Researcher: The target is a bacterial CBS domain-containing protein: MPEPEQVTRVKDVMRKDVVTIDGTATIIDALHLMTENSIKSLVITPHSETDAYGIVTFTDIAKKIVASDERIEMLNVFDIMTKPCIAVRGNLNIRYAVKLLTDLNISRAIVVDGDILKGIVSLSDIIKMLTKGIK

The starting binder is an antibody Fv: VH: EVQLVESGGGLVQPGGSLRLSCAASGYSVSDRHTHWVRQAPGKGLEWIGGIYPPEGEIIFSPKFKGRFTISADTSKNTAYLQMNSLRAEDTAVYYCARVGYGAELDYWGQGTLVTVSS VL: DIQMTQSPSSLSASVGDRVTITCRASSSDERLVIHWYQQKPGKAPKLLIYSTRLLQSGVPSRFSGSRSGTDFTLTISSLQPEDFATYYCQQSDDYYTFGQGTKVEIK

The two are predicted to dock like this:
């Protein structure tokens, strides 16, 4: 059977420069980490082998500040994060990654190799890859 | 507390074989990747390969594929490095390490010395 | 596979000095990350920094990591007596490769 020569996989478009934080960290700590690293999202690593990955974005924090009567200095990452976050494998065809993201109405998923966090893939990253060949 | 302990090193003649063990405690090897790294006397670190037991997935540095194999026994919470056709240049301290969620080697064993000499 | 070229191979420094060690990646992939390890004679390596700039638990804040282009840097802001050791960088993309090591010695 001939090899599919044009299969673009999640690992080909994903971001590998993922920054992590513990869920017990304060939101102030999270904002500092985002600012120091010029990034707008953080992945929360599992607390134990029976736990799941989480994700928190600058947008999530901003929404909480605007929409909540809670003071930001009193909040921890676990108060705002999305957990579980959706995970895919690096070898997944991006066609199915797009379908998964759109069907679930989410913009991004983490990429894992077993327990190892390999990256984050987003709809915008996939679109950017697909449009590079159009010019 | 997470610990890894290598064992099975020793003196072996060229052409011989040796099986190293990496006994883990404080976590399950069936949940994590385990890798092997060696260091010849006075030299730097050299990555050998690793295993993710749930999928039986094994990755090797191209240099070592063919002579070395990696396995795990999850019932004993232990990973193994099988070394065959040993040569003098395989003399080194052999480490096993757990792979962290960011692909770093976050916990290392103390190492076991393998000496290949006639 | 990605090669990591570490420099210098050794350096001499005094307690209190600022020390900088560089690893250059053979890949220009801006998404590449690396990890830094400290090794003292007769001991196993110890993780210091992972994912280019994140401090491992229990590592003093005088250690930091950064990146500029293909050059990754480990900095010790004020060298302490316990910091005399050999330091290795390592990338973990498809295959793991280590830099050649940098030995930090007392002047």

How does it sit?

Modeller: All structures and outcomes here are computed predictions, untested by experiment. Numbering is sequential along each chain; binder residues are marked heavy or light, and the rest are the target's. Heavy Y101 lies against T45, P46, Y53 and D115, its backbone hydrogen-bonded to that of L117. Heavy R32 and H33 meet the acidic stretch around target D113 and D115, while light D29 and D93 form salt bridges with target K16.

Researcher: What happens with heavy Y27->F/D31->N/Y52->R and light Y96->K?

Modeller: Heavy Y27 grazes target E49, heavy D31 rests against that same acid, heavy Y52 contacts G114, and light Y96 brushes I116. By the model, this design is less likely to bind, so the start remains the template, the best design so far. No reliable pose emerges to show which mutation is responsible.

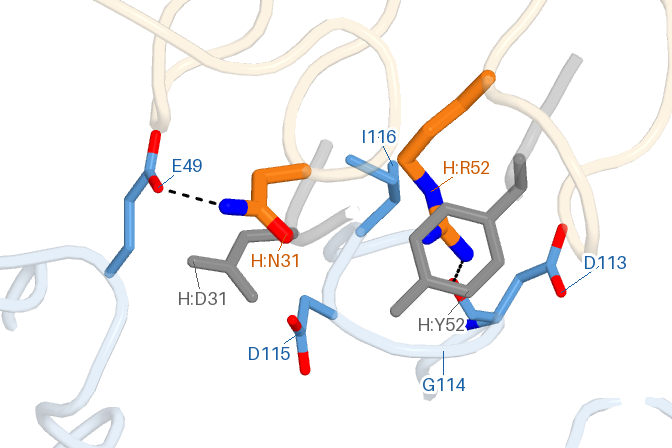
Heavy Y52->R/D31->N near target E49 and G114, with old side chains gray, new ones orange and target residues blue. Dashes in these pictures mark polar contacts in a single prediction; the discussion ignores those that don't recur across predictions.

Researcher: And heavy G100->K with light R53->Y?

Modeller: Heavy G100 only just reaches I116, and light R53 hydrogen-bonds to N37. Predicted binding becomes less likely, and the template stays. The binder cannot be placed with confidence, so crowding by lysine or loss of that bond is only a guess.

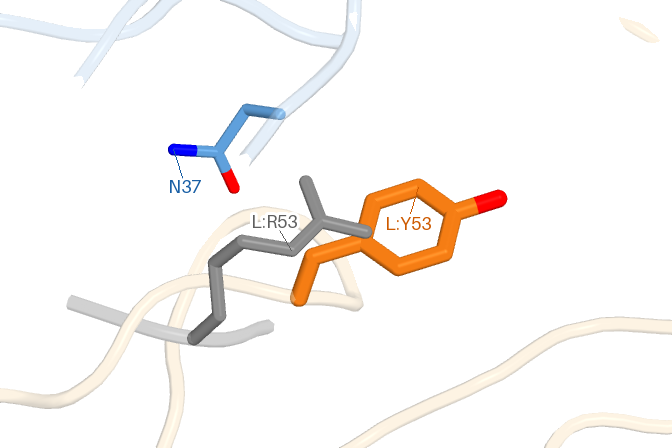
Light R53->Y beside target N37.

Researcher: What about heavy V99->L with light R31->Y?

Modeller: Heavy V99 touches I116; light R31 lies along K16 and hydrogen-bonds to the M14 backbone. The model rates this design less likely to bind, and it is dropped. Its pose is uncertain, though tyrosine may be a poor substitute for arginine's flexible reach toward the backbone.

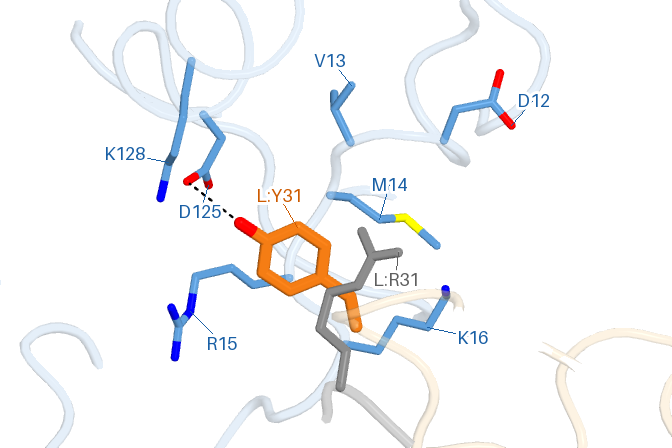
Light R31->Y near target M14, R15 and K16.

Researcher: How does heavy Y101->H/G102->L fare?

Modeller: Heavy Y101 occupies the patch around T45, P46 and Y53, while heavy G102 hardly meets L117. This design is more likely to bind, by the model, and becomes the template. Histidine keeps the T45, P46 and L117 contacts and hydrogen-bonds to Y53 and the D115 backbone. Leucine settles against T20 and L117, plausibly burying surface that glycine leaves open, although neither mutation is tested alone.

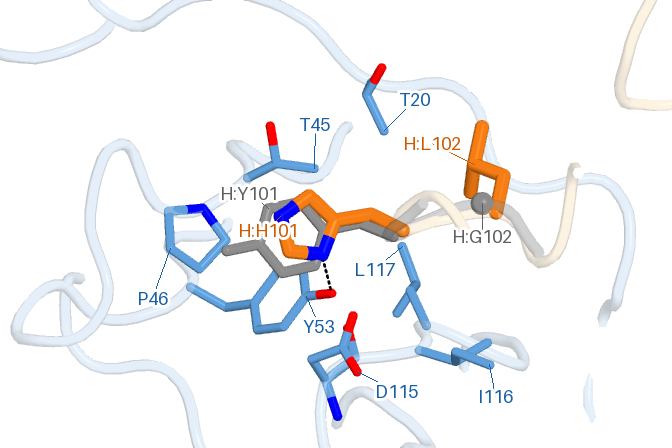
Heavy Y101->H/G102->L among target T20, T45, Y53 and L117.

Researcher: What of heavy H33->M with light R31->T/V33->D/Y96->V?

Modeller: Heavy H33 contacts D113, D115 and I116. Light R31 bonds to the backbone of target V13 and M14, light V33 touches D17, and light Y96 skims I116 and K118. The design is predicted to be far less likely to bind, so the template holds. There is no dependable pose, but an aspartate beside target D17 could be repelled.

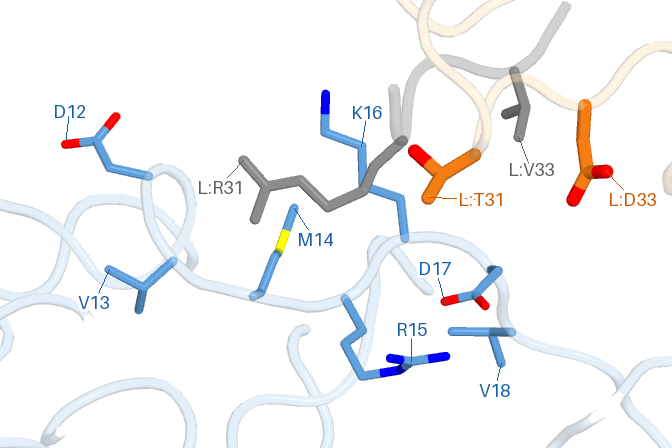
Light R31->T/V33->D near target M14, K16 and D17.

Researcher: And light S92->G/Y96->I?

Modeller: The backbone of light S92 hydrogen-bonds to K118, and light Y96 has only those glancing contacts. Binding is less likely in the model, and the template is unchanged. Neither new residue keeps a steady contact. Elsewhere, heavy L102 gains V18 while heavy E57 loses a salt bridge to R89, suggesting that the binder shifts.

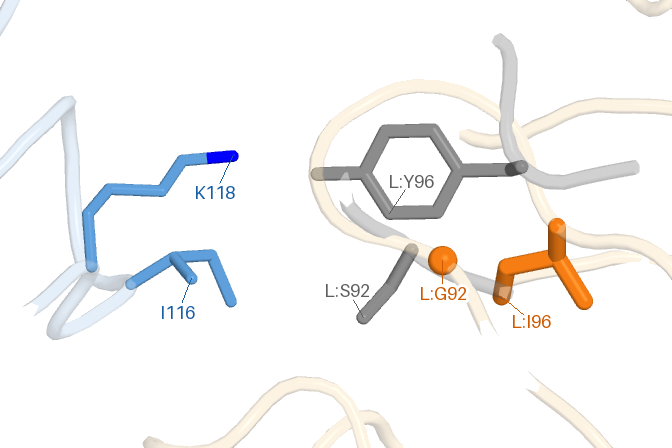
Light S92->G/Y96->I beside target I116 and K118.

Researcher: What follows from heavy R32->H/E57->Y with light S92->K/D93->Y?

Modeller: Salt bridges join heavy R32 to D115, heavy E57 to R89 and light D93 to K16, and light S92 bonds to K118. The model makes this design far less likely to bind, and it is set aside. No trustworthy pose results; removing several charge pairs together is a plausible cause.

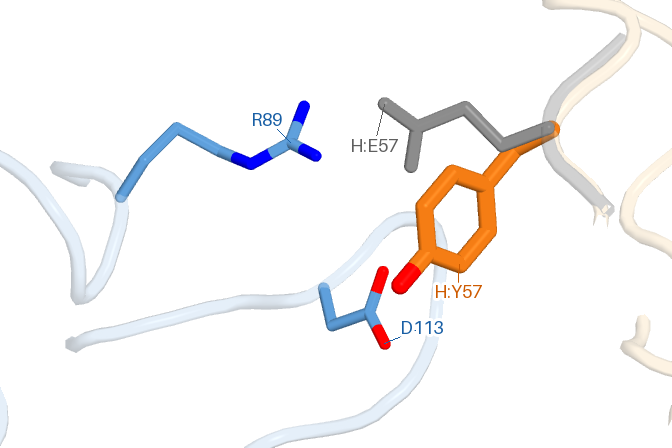
Heavy E57->Y, laid onto the earlier design's pose, near target R89 and D113.

Researcher: What about heavy H101->Y with light L54->N?

Modeller: Heavy H101 touches T45 and P46 and bonds to Y53, D115 and L117; light L54 has no stable contact in this template. Predicted binding is more likely, making this the template. Tyrosine keeps the L117 backbone bond and trades histidine's other hydrogen bonds for packing against Y53 and D115. Its larger ring may fill the patch better. Light N54 has no steady partner here, so the contacts cannot explain any share it has.

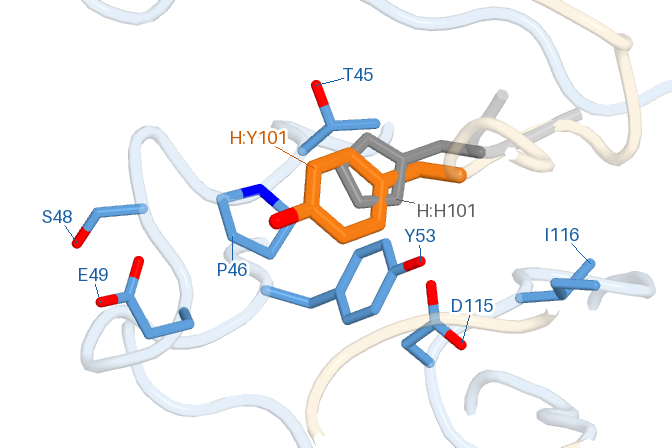
Heavy H101->Y among target T45, P46, Y53 and D115.

Researcher: And heavy H33->Y/G100->M?

Modeller: Heavy H33 bonds to the D113 backbone and leans on D113 and I116; heavy G100 grazes I116. By the model, the design is far less likely to bind, leaving the template in place. Its placement is unresolved, but two larger side chains may crowd I116.

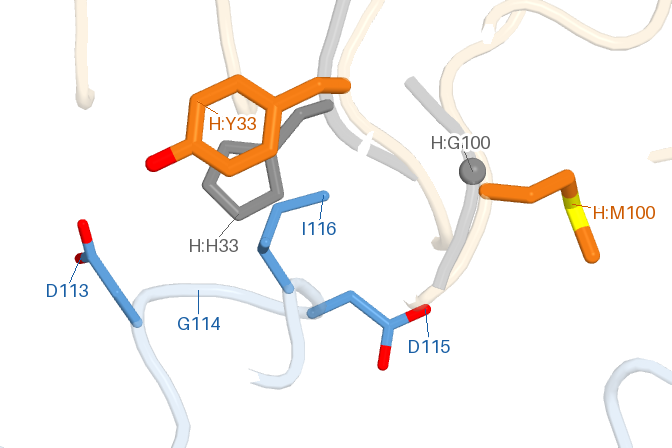
Heavy H33->Y/G100->M near target D113 and I116.

Researcher: How does heavy D31->Y/H33->R/P54->K/G56->D do?

Modeller: Heavy D31 sits against the like-charged E49, heavy H33 meets D113 and I116, and heavy P54 and G56 make no lasting contact. This design is more likely to bind, the model predicts, and takes over as template. Arginine keeps the D113 backbone bond and I116 contact, adding salt bridges to D113 and D115. Tyrosine rests on E49 without the repulsion, while heavy K54 and D56 find no steady partner. Better charge matching probably helps, though no single mutation can take the credit.

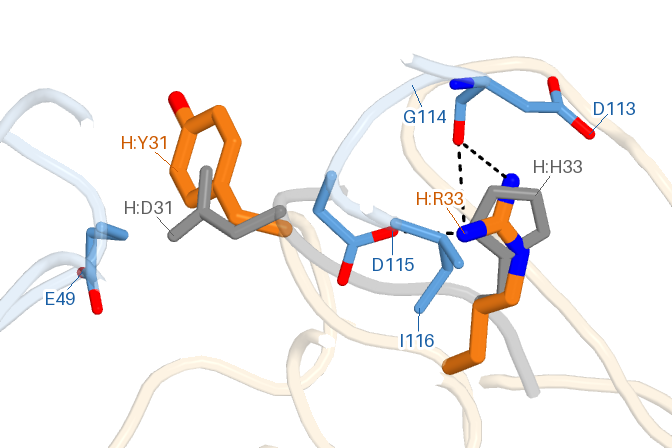
Heavy D31->Y/H33->R near target E49, D113 and D115.

Researcher: What happens with heavy Y101->I and light R31->Y?

Modeller: Heavy Y101 covers T45, P46, Y53 and D115; light R31 now bonds to the backbone at K11 and M14. The computed result is a design less likely to bind, so the template stands. Isoleucine retains T45, Y53 and the L117 backbone bond but loses P46 and D115. Light Y31 lies along M14, R15 and K16 without arginine's hydrogen bonds. Either loss could matter.

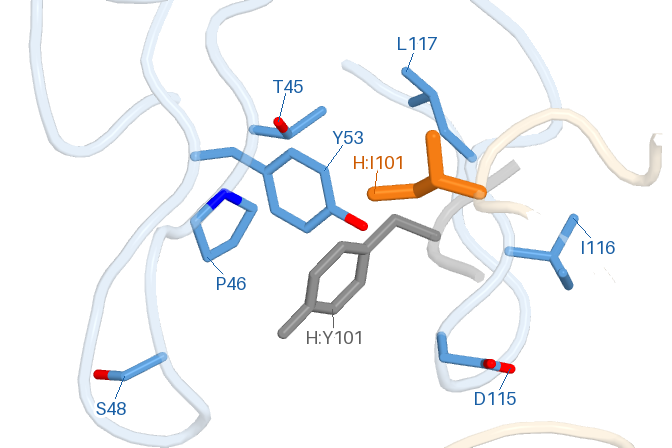
Heavy Y101->I among target T45, P46, Y53 and L117.

Researcher: And light D29->Q/D93->Q?

Modeller: Both aspartates form salt bridges with K16. The model finds binding less likely, and the template keeps them. Light Q29 just brushes K16 and light Q93 still rests against it, but neutral amides cannot pair with its charge. That suggests charge matters here beyond simple contact.

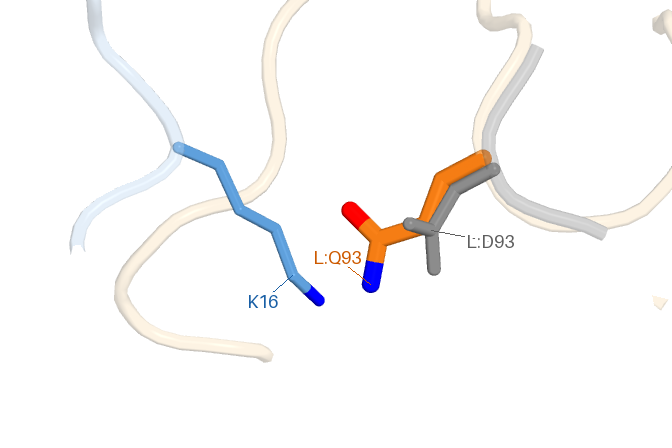
Light D93->Q beside target K16.

Researcher: What about light V33->H/Y50->R?

Modeller: Light V33 nestles against K16 and D17, and light Y50, a framework residue, hydrogen-bonds to T20. This design is far less likely to bind, by the model, and is not kept. Histidine scarcely reaches K16, arginine bonds to T45 instead of T20, and light R31 loses its M14 bond. The bulkier or longer side chains may unseat the light chain.

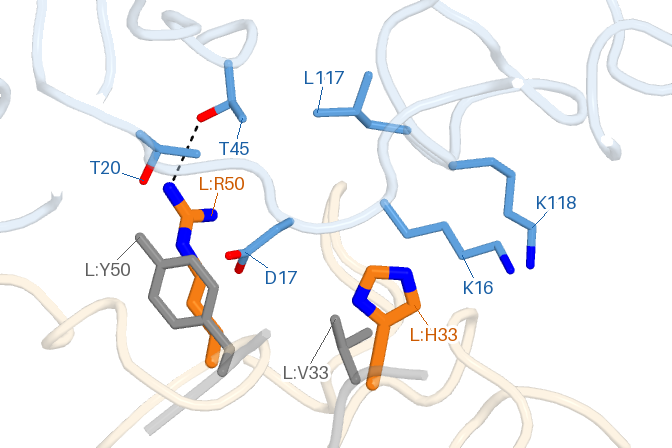
Light V33->H/Y50->R near target K16, D17, T20 and T45.

Researcher: And heavy R32->H/Y52->N with light Y50->N/N54->Y?

Modeller: Heavy R32 pairs with D115, and heavy Y52 contacts G114 and D115. Light Y50 bonds to T20, and light N54 now bonds to the backbone at V18 and T20. Predicted binding is less likely, so the template remains. Light Y54 lies against V19 and N37, while the other new residues lose steady contact. The missing salt bridge and hydrogen bonds probably outweigh what is gained.

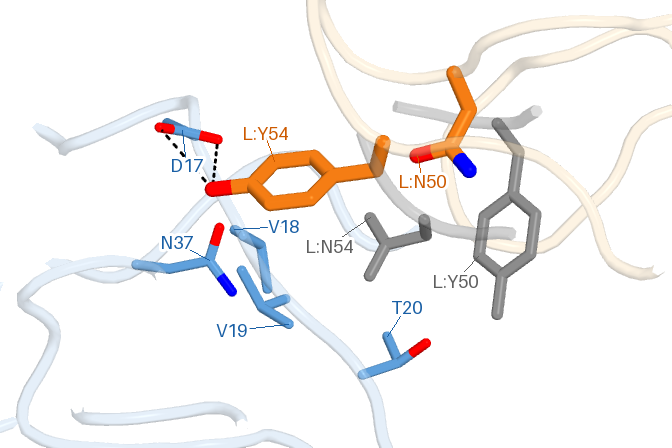
Light Y50->N/N54->Y near target V18, V19, T20 and N37.

Researcher: Which design is best overall?

Modeller: The one carrying heavy D31->Y/H33->R/P54->K/G56->D/G102->L and light L54->N. By the model, it is far more likely to bind than the start, with a moderately confident interface. Its sequence is: VH: EVQLVESGGGLVQPGGSLRLSCAASGYSVSYRRTHWVRQAPGKGLEWIGGIYPKEDEIIFSPKFKGRFTISADTSKNTAYLQMNSLRAEDTAVYYCARVGYLAELDYWGQGTLVTVSS VL: DIQMTQSPSSLSASVGDRVTITCRASSSDERLVIHWYQQKPGKAPKLLIYSTRNLQSGVPSRFSGSRSGTDFTLTISSLQPEDFATYYCQQSDDYYTFGQGTKVEIK

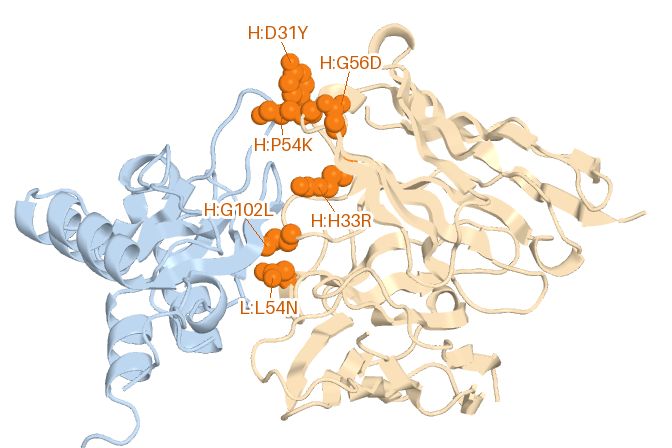
The final complex, with the target pale blue, the binder pale orange and side chains that differ from the start as orange spheres.

Researcher: What does this target want from a binder?

Modeller: The predictions favor matched charges: arginines at heavy 32 and 33 for target D113 and D115, a neutral residue at heavy 31 beside E49, and aspartates at light 29 and 93 for K16. They favor an aromatic ring at heavy 101, with its backbone bonded to L117, and leucine at heavy 102. Heavy Y52 and light R31, Y50, R53 and N54 supply hydrogen bonds, while compact light V33 fits against target K16 and D17.

They disfavor removing those salt bridges, placing long side chains at heavy 100, putting aspartate or histidine at light 33, and replacing light R31 with tyrosine or threonine. Every design changes several residues together, so each single-position preference remains an inference.